Biochemist: The target is acid stress protein IbaG.

Target sequence: MKYKKIEKLLKINICLEQVFVSGENNHINIVVIGDVFIGMNQVKRQQLVYEPLMKYFSDETIHSINIEAYSLKEWKKNKLLK

Starting antibody Fv, numbered sequentially along each chain: VH: EVQLLESGGGLVQPGGSLRLSCAASGFTVNDYWMGWVRQAPGKGLEWVSSIRPKTTTGYYADSVKGRFTISRDNSKNTLYLQMNSLRAEDTAVYYCAKLLVDGDNLAIDYWGQGTLVTVSS VL: DIQMTQSPSSLSASVGDRVTITCRASQYNDNDVNWYQQKPGKAPKLLIYSDDNLYSGVPSRFSGSGSGTDFTLTISSLQPEDFATYYCQQLDDLRFTFGQGTKVEIK

Co-folded model of the target and the binder:
Amino acid sequence: MKYKKIEKLLKINICLEQVFVSGENNHINIVVIGDVFIGMNQVKRQQLVYEPLMKYFSDETIHSINIEAYSLKEWKKNKLLK
Amino acid sequence: EVQLLESGGGLVQPGGSLRLSCAASGFTVNDYWMGWVRQAPGKGLEWVSSIRPKTTTGYYADSVKGRFTISRDNSKNTLYLQMNSLRAEDTAVYYCAKLLVDGDNLAIDYWGQGTLVTVSS
Amino acid sequence: DIQMTQSPSSLSASVGDRVTITCRASQYNDNDVNWYQQKPGKAPKLLIYSDDNLYSGVPSRFSGSGSGTDFTLTISSLQPEDFATYYCQQLDDLRFTFGQGTKVEIK
Repeated sequence: MKYKKIEKLLKINICLEQVFVSGENNHINIVVIGDVFIGMNQVKRQQLVYEPLMKYFSDETIHSINIEAYSLKEWKKNKLLK
Repeated sequence: EVQLLESGGGLVQPGGSLRLSCAASGFTVNDYWMGWVRQAPGKGLEWVSSIRPKTTTGYYADSVKGRFTISRDNSKNTLYLQMNSLRAEDTAVYYCAKLLVDGDNLAIDYWGQGTLVTVSS
Repeated sequence: DIQMTQSPSSLSASVGDRVTITCRASQYNDNDVNWYQQKPGKAPKLLIYSDDNLYSGVPSRFSGSGSGTDFTLTISSLQPEDFATYYCQQLDDLRFTFGQGTKVEIK
């Protein structure tokens, strides 16, 4: 499935602890967790994740990609609040 | 010109240690996935370890996990494999590998000539 | 863990023959397959990466195909320099798995 291909691509190209890819039809949601994001603002985090997708992934059916990027510490806080 | 030159192989007793080196030229080791693949005499290829570019993060085959450590020294453009608690089944030619990224896939586009490790009492 | 099983384990063929080597993954994981050639006493060389991409400098008589769990390396017209052992390989969860190899010998 294309969601698993996106997950594999991100794991190879970015040092991530976890990747979750989901979506409906042509709208993709990506959650990535890794300490590579420490010290990065949200713009830089988006750019880091988008770069390998733009380089290696081409699927004309995808209309939008939503990216949430967390450090390990940020992710643990996020799980406690849910 | 990409070249990989392994060294550090030899004869060692079970339980012993060796460190393999892979001197690289024609590219910067830190910019690429690198790895080690071994081949026991008369046998097939077996992946041993890989290391992620620009990190210390390594990945290991179950057969060597906890005993082997992959690393690199960027100042020497050299990849290492530290092998501890060696066993007879670790006897093999060890190849240094430079990996090629193709999206969601990794391939080995350059191999060294190999260095022989013999573990025998 | 994924296991890669090659068929046949060995074969004998003549120059000019069409040779087909099959690689089967033990379970479907939607991963690509790479192919390598190894001559005795030499390091392996990459032939095909990501199922069907010919690596730079590799002769066009080599081709790859496959889907699901079944992957194929084809040599359209075997040449004297093609007598070697061939390995398939898959990456799954950042782990490399090689097939056991297929030795191609002169008939």

Structural biologist: All structures and binding changes here are computed predictions, not laboratory measurements.

Biochemist: Heavy-chain V101 sits against target I12 and Y56, light-chain N31 hydrogen-bonds to target K8, and light-chain L91 meets target I12. Does heavy-chain V101F + light-chain N31L + L91P sacrifice binding strength?

Structural biologist: Yes, predicted strength falls far below that of the parent, the best design so far. Phenylalanine contacts target I12 and N13, leucine loses the hydrogen bond, and proline makes no lasting contact. Heavy-chain W33 also loses its bond to target I12's backbone, suggesting a disturbed fit there.

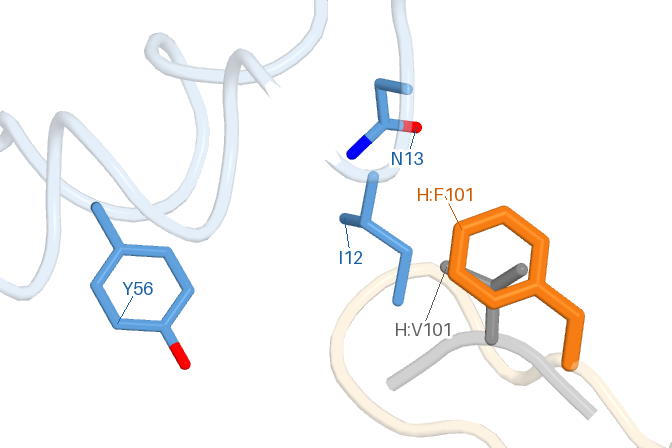
Heavy-chain V101F beside target I12, N13 and Y56, with the old side chain gray, the new orange and the target blue. These views use one predicted model apiece and draw its polar contacts as dashes; a bond that most other predictions lack is treated as absent in the text.

Biochemist: Heavy-chain W33 and L106 both touch target I12, and W33 hydrogen-bonds to its backbone. Does heavy-chain W33V + L106W bind more tightly than the parent?

Structural biologist: No; predicted binding is far weaker, with no reliable placement. Valine cannot supply that bond and tryptophan may crowd the site, but their effects are inseparable here.

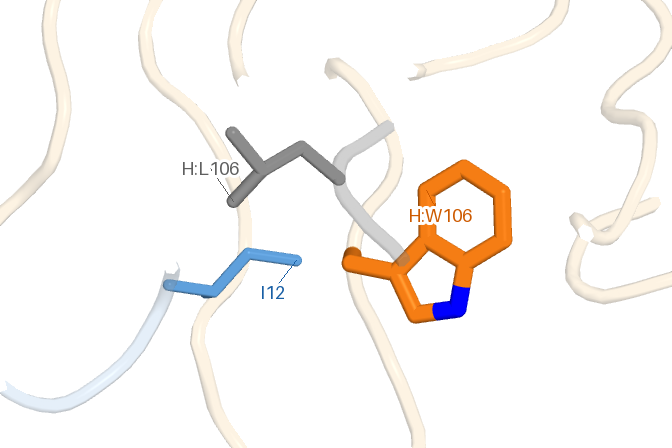
Heavy-chain L106W near target I12, with the variant overlaid on the parent's pose.

Biochemist: Heavy-chain G103 bonds through its backbone to target N13, while light-chain D93 grazes target K11. Is heavy-chain G103A + light-chain D93R better, worse or the same?

Structural biologist: Worse, by prediction. Alanine keeps the bond and takes over target Y56 from heavy-chain V101, while arginine finds no stable partner. Reversing a charge near the target's lysines may be unfavorable.

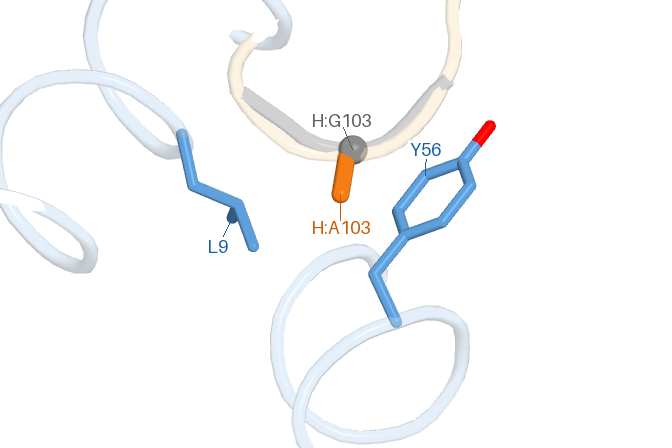
Heavy-chain G103A with target L9 and Y56.

Biochemist: Heavy-chain R52 bonds to the target backbone at K11, I12 and I14 and rests on C15. Light-chain N29's backbone bonds to target K8, and light-chain D30 brushes target M1 and K8. Is heavy-chain R52V + light-chain N29H + D30T likely to strengthen binding?

Structural biologist: No, it is predicted to weaken it. Valine retains only target C15, histidine disengages, and threonine skims target K5. Losing arginine's multiple hydrogen-bond donors is a plausible cost.

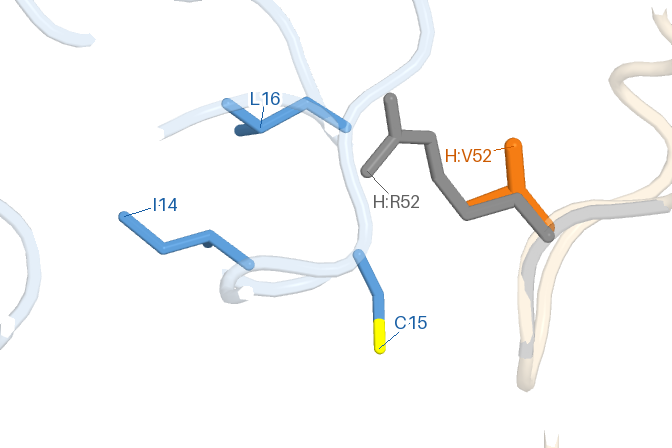
Heavy-chain R52V near target I14, C15 and L16, with the parent overlaid on the new pose.

Biochemist: Heavy-chain G103 bonds to target N13, light-chain D30 brushes target M1 and K8, and light-chain L91 touches target I12. Does heavy-chain G103R + light-chain D30N + L91D sacrifice strength?

Structural biologist: Yes, modelled strength drops. Arginine keeps the backbone bond, asparagine meets target K5, and aspartate forms a salt bridge with target K8. The added polar contacts may not repay the lost hydrophobic packing on target I12.

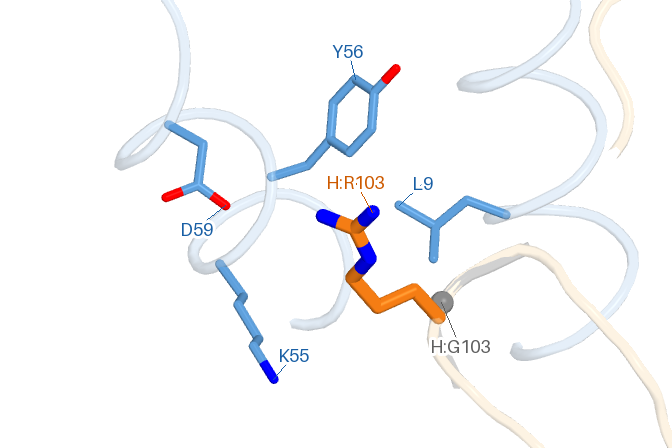
Heavy-chain G103R with target L9, K55, Y56 and D59.

Biochemist: In the heavy chain, W33 holds target I12, G103 bonds to target N13, and T55 has no regular partner. Does heavy-chain W33Y + T55V + G103P bind more tightly?

Structural biologist: No; computed binding is weaker. Tyrosine and proline preserve the hydrogen bonds, proline picks up target Y56, and valine stays unengaged. These contacts don't explain the decline.

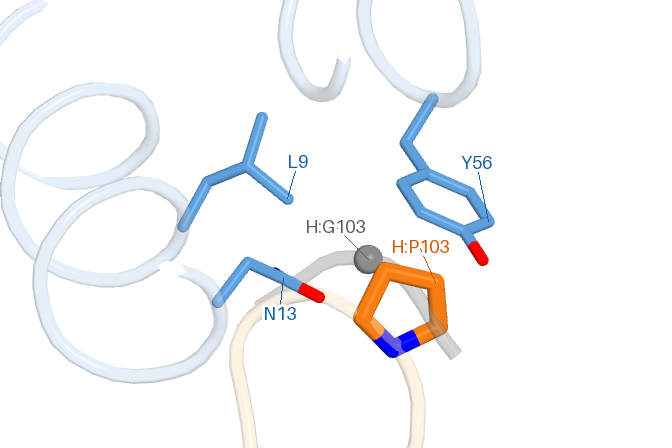
Heavy-chain G103P beside target L9, N13 and Y56.

Biochemist: Heavy-chain L106 presses against target I12, which light-chain L94 grazes, and light-chain D30 skims target M1 and K8. How does heavy-chain L106E + light-chain D30E + L94M compare with the parent?

Structural biologist: Far worse in the prediction. Heavy-chain E106 hardly reaches target I12, light-chain E30 rests on target M1, and methionine remains peripheral. A carboxylate probably makes a poor neighbor for isoleucine's hydrocarbon side chain.

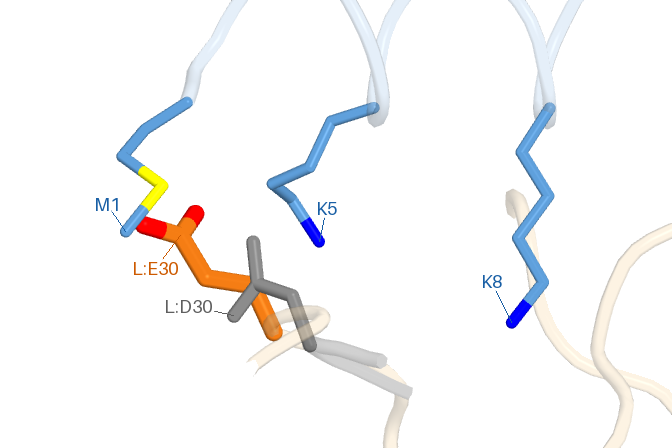
Light-chain D30E with target M1, K5 and K8.

Biochemist: Heavy-chain D104 forms a salt bridge with target K5 and lies against K8 and L9. Is heavy-chain D104S + L106E + light-chain D30E, repeating the replacements beside target I12 and M1, likely to strengthen binding?

Structural biologist: No, weaker binding is expected. Serine keeps the packing without the salt bridge, and the glutamates touch target I12 and M1. Charge beside that isoleucine may again be costly, though the replacements aren't separated.

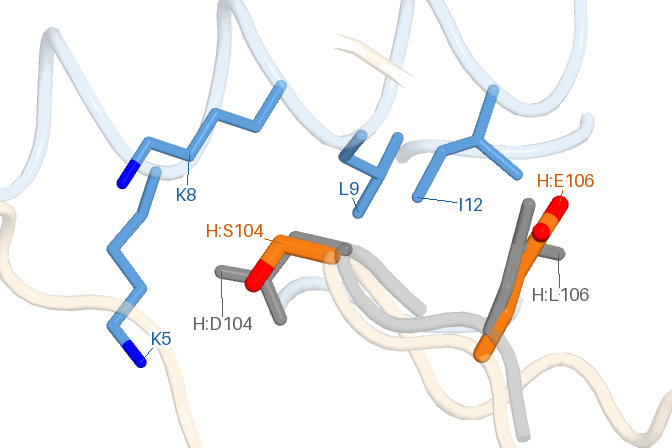
Heavy-chain D104S + L106E with target K5, K8, L9 and I12.

Biochemist: Heavy-chain R52 grips the target backbone, while light-chain L91 and, faintly, L94 touch target I12. Does heavy-chain R52S + light-chain L91I + L94K sacrifice strength?

Structural biologist: Yes, the predicted loss is large, and the binding position is uncertain. Serine is presumably too short to reproduce arginine's bonds, and the added lysine may repel target K11.

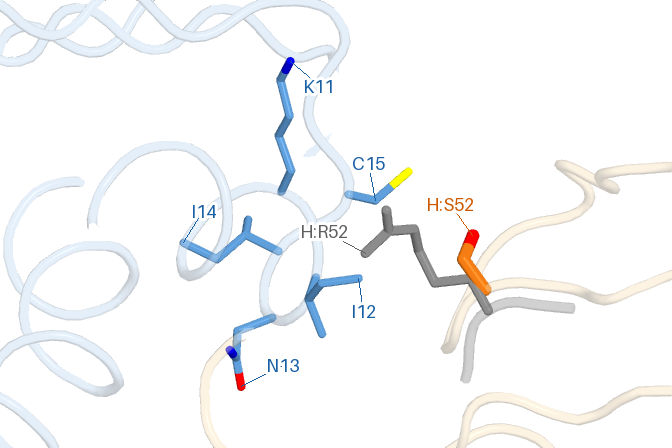
Heavy-chain R52S beside target K11 through C15.

Biochemist: Heavy-chain N30 has no consistent contact, and heavy-chain G103 bonds to target N13. Does heavy-chain N30G + G103E bind more tightly?

Structural biologist: No; modelled binding is weaker. Glutamate trades the backbone bond for a salt bridge with target K5, and heavy-chain D104 leaves target L9. Reaching the lysine may distort the CDR-H3 loop.

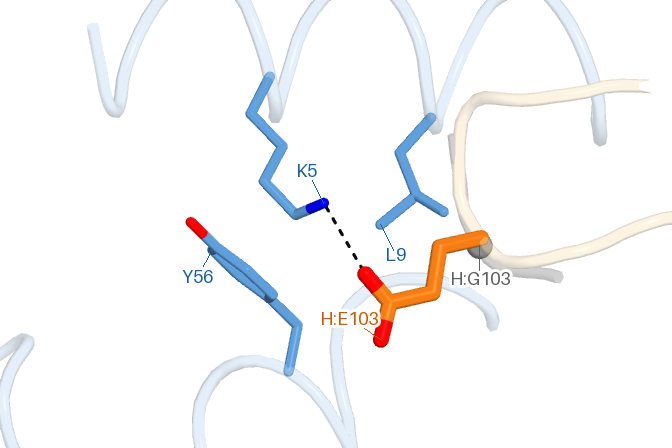
Heavy-chain G103E with target K5, L9 and Y56.

Biochemist: Heavy-chain V101 covers target I12 and Y56, heavy-chain D104 pairs with target K5, and light-chain D30 brushes target M1 and K8. Is heavy-chain V101D + D104G + light-chain D30Y better, worse or the same?

Structural biologist: Much worse by prediction, with no trustworthy arrangement of the complex. Aspartate may put charge on a hydrophobic patch, while glycine may loosen the loop.

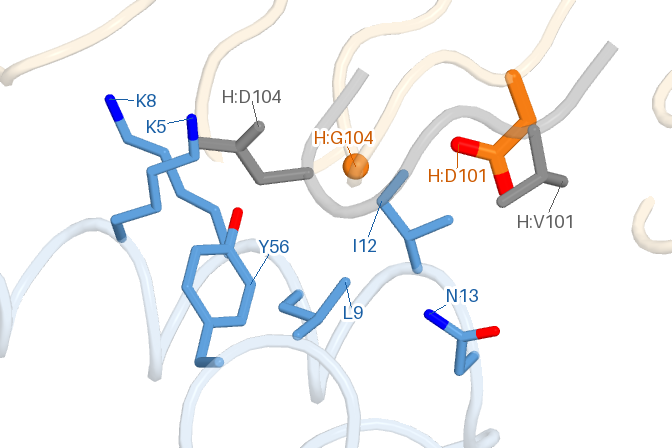
Heavy-chain V101D + D104G with target K5, K8, L9, I12 and Y56.

Biochemist: Heavy-chain D104 pairs with target K5, which light-chain D32 grazes, and light-chain L91 meets target I12. Is heavy-chain D104L + light-chain D32F + L91I likely to strengthen binding?

Structural biologist: No, it is expected to weaken it. Leucine spreads across target K5, K8, L9 and Y56, but neither new light-chain residue holds a contact. Removing two acids near target K5 and some packing on I12 may outweigh that gain.

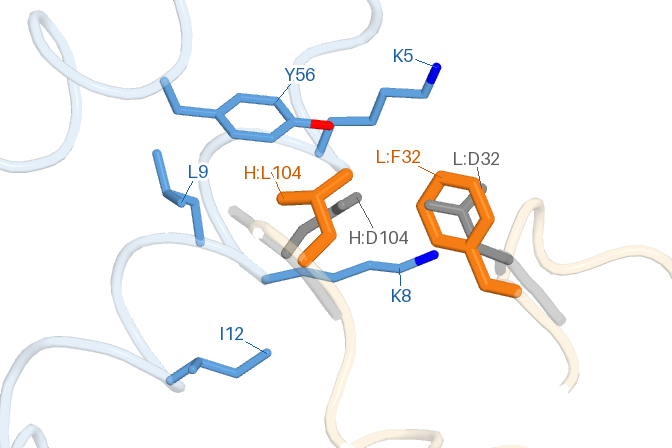
Heavy-chain D104L + light-chain D32F with target K5, K8, L9, I12 and Y56.

Biochemist: Heavy-chain T57 just reaches target C15, light-chain N29's backbone bonds to target K8, and light-chain D51 has no steady partner. Does heavy-chain T57V + light-chain N29T + D51T sacrifice strength?

Structural biologist: No, predicted strength improves, and this variant becomes the parent. Valine settles against target C15, light-chain T29 skims target K8, and light-chain T51 stays unengaged. Exchanging a hydroxyl for a methyl plausibly suits the fairly nonpolar cysteine, though no single replacement can be credited.

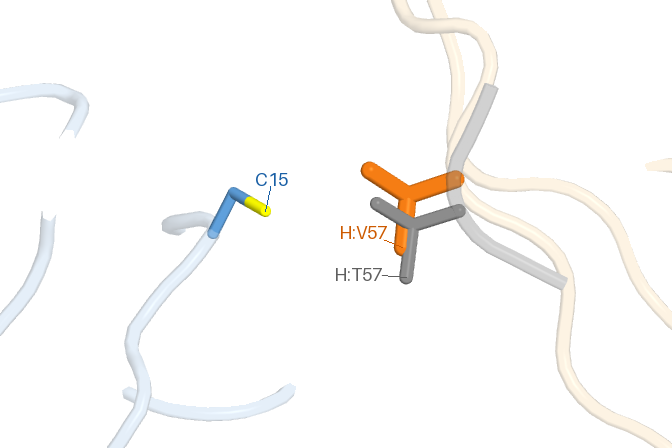
Heavy-chain T57V beside target C15.

Biochemist: Heavy-chain R52 still grips the target backbone, heavy-chain G103 bonds to target N13, and light-chain L91 touches target I12. Does heavy-chain R52T + G103S + light-chain L91Y bind more tightly than this parent?

Structural biologist: No; computed binding is far weaker, and the pose is too doubtful to read. Threonine probably cannot span arginine's three backbone partners, and tyrosine may be too bulky.

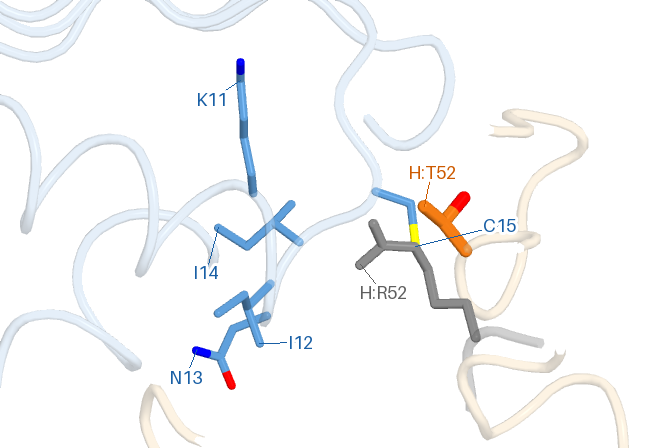
Heavy-chain R52T with target K11 through C15.

Biochemist: Heavy-chain D104 pairs with target K5 and lies along K8 and L9, while light-chain N31 hydrogen-bonds to target K8. Is heavy-chain D104P + light-chain N31S better, worse or the same?

Structural biologist: Better, by prediction, so both replacements join the parent. Proline nestles against target K8, L9 and Y56, serine only brushes K8, and light-chain D30 gains packing on target K4 and K5. Heavy-chain V101 releases target Y56, and heavy-chain G103 loses its bond to target N13. Proline's rigid, nonpolar ring may compensate for the lost polar contacts, but serine could also contribute.

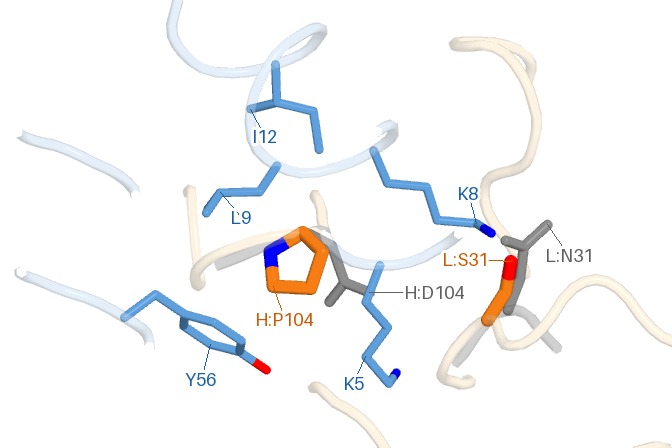
Heavy-chain D104P + light-chain N31S with target K5, K8, L9, I12 and Y56.

Biochemist: Heavy-chain L106 touches target I12, light-chain D32 now forms a salt bridge with target K5, and light-chain L94 grazes target K11 and I12. Is heavy-chain L106N + light-chain D32F + L94Q likely to strengthen binding?

Structural biologist: No, it is predicted to weaken it greatly, leaving no dependable pose. Giving up hydrophobic packing and a charge pair together is a likely cause.

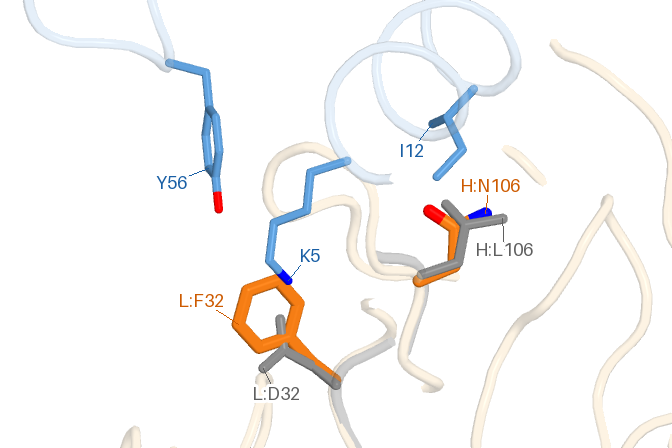
Heavy-chain L106N + light-chain D32F near target K5, I12 and Y56, overlaid on the parent's pose.

Biochemist: Heavy-chain W33 holds target I12, heavy-chain P104 meets target K8, L9 and Y56, and light-chain D92 skims target K8. Does heavy-chain W33L + P104L + light-chain D92Q sacrifice strength?

Structural biologist: Yes, modelled strength falls sharply, and no convincing placement emerges. Leucine offers neither tryptophan's side-chain hydrogen bond nor proline's rigidity, and either loss could matter.

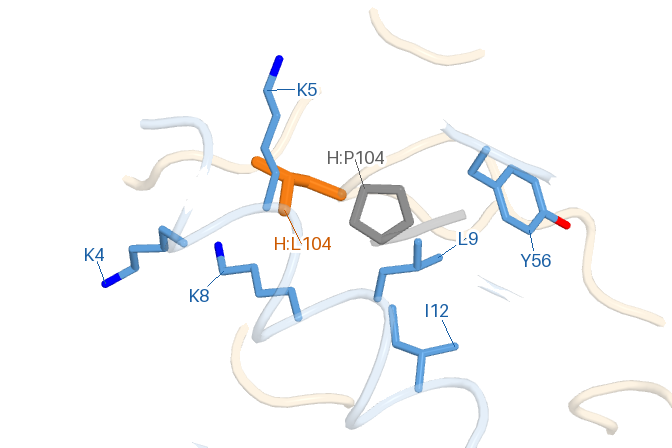
Heavy-chain P104L with target K4, K5, K8, L9, I12 and Y56.

Biochemist: Which design is best overall?

Structural biologist: The one carrying heavy-chain T57V + D104P and light-chain N29T + N31S + D51T. It is predicted to bind better than the start, with moderate confidence in its interface.

Final sequence: VH: EVQLLESGGGLVQPGGSLRLSCAASGFTVNDYWMGWVRQAPGKGLEWVSSIRPKTTVGYYADSVKGRFTISRDNSKNTLYLQMNSLRAEDTAVYYCAKLLVDGPNLAIDYWGQGTLVTVSS VL: DIQMTQSPSSLSASVGDRVTITCRASQYTDSDVNWYQQKPGKAPKLLIYSTDNLYSGVPSRFSGSGSGTDFTLTISSLQPEDFATYYCQQLDDLRFTFGQGTKVEIK

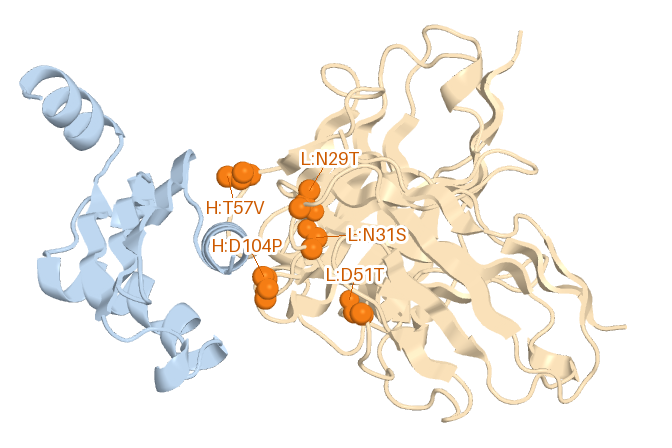
The final complex, with the target pale blue, the binder pale orange and side chains that differ from the start as orange spheres.

Biochemist: What does this target want from a binder?

Structural biologist: The predictions favor a hydrophobic enclosure for I12 on the target's helix, made from heavy-chain W33, V101 and L106 and light-chain L91. They also favor hydrogen-bond donors for the neighboring target backbone, supplied by heavy-chain W33 and R52. Compact nonpolar residues suit the flanks: heavy-chain V57 against target C15, and heavy-chain P104 against target K8, L9 and Y56.

The light chain handles the lysines. Its acidic D32 and D93 pair with target K5 and K11, while its T29 and D30 bond through their backbones to target K8 and K5.

The predictions argue against shortening heavy-chain R52, replacing heavy-chain W33 or G103, or putting charge or extra bulk around target I12, although each warning rests on combined replacements. They favor preserving that packing over trading it for additional salt bridges.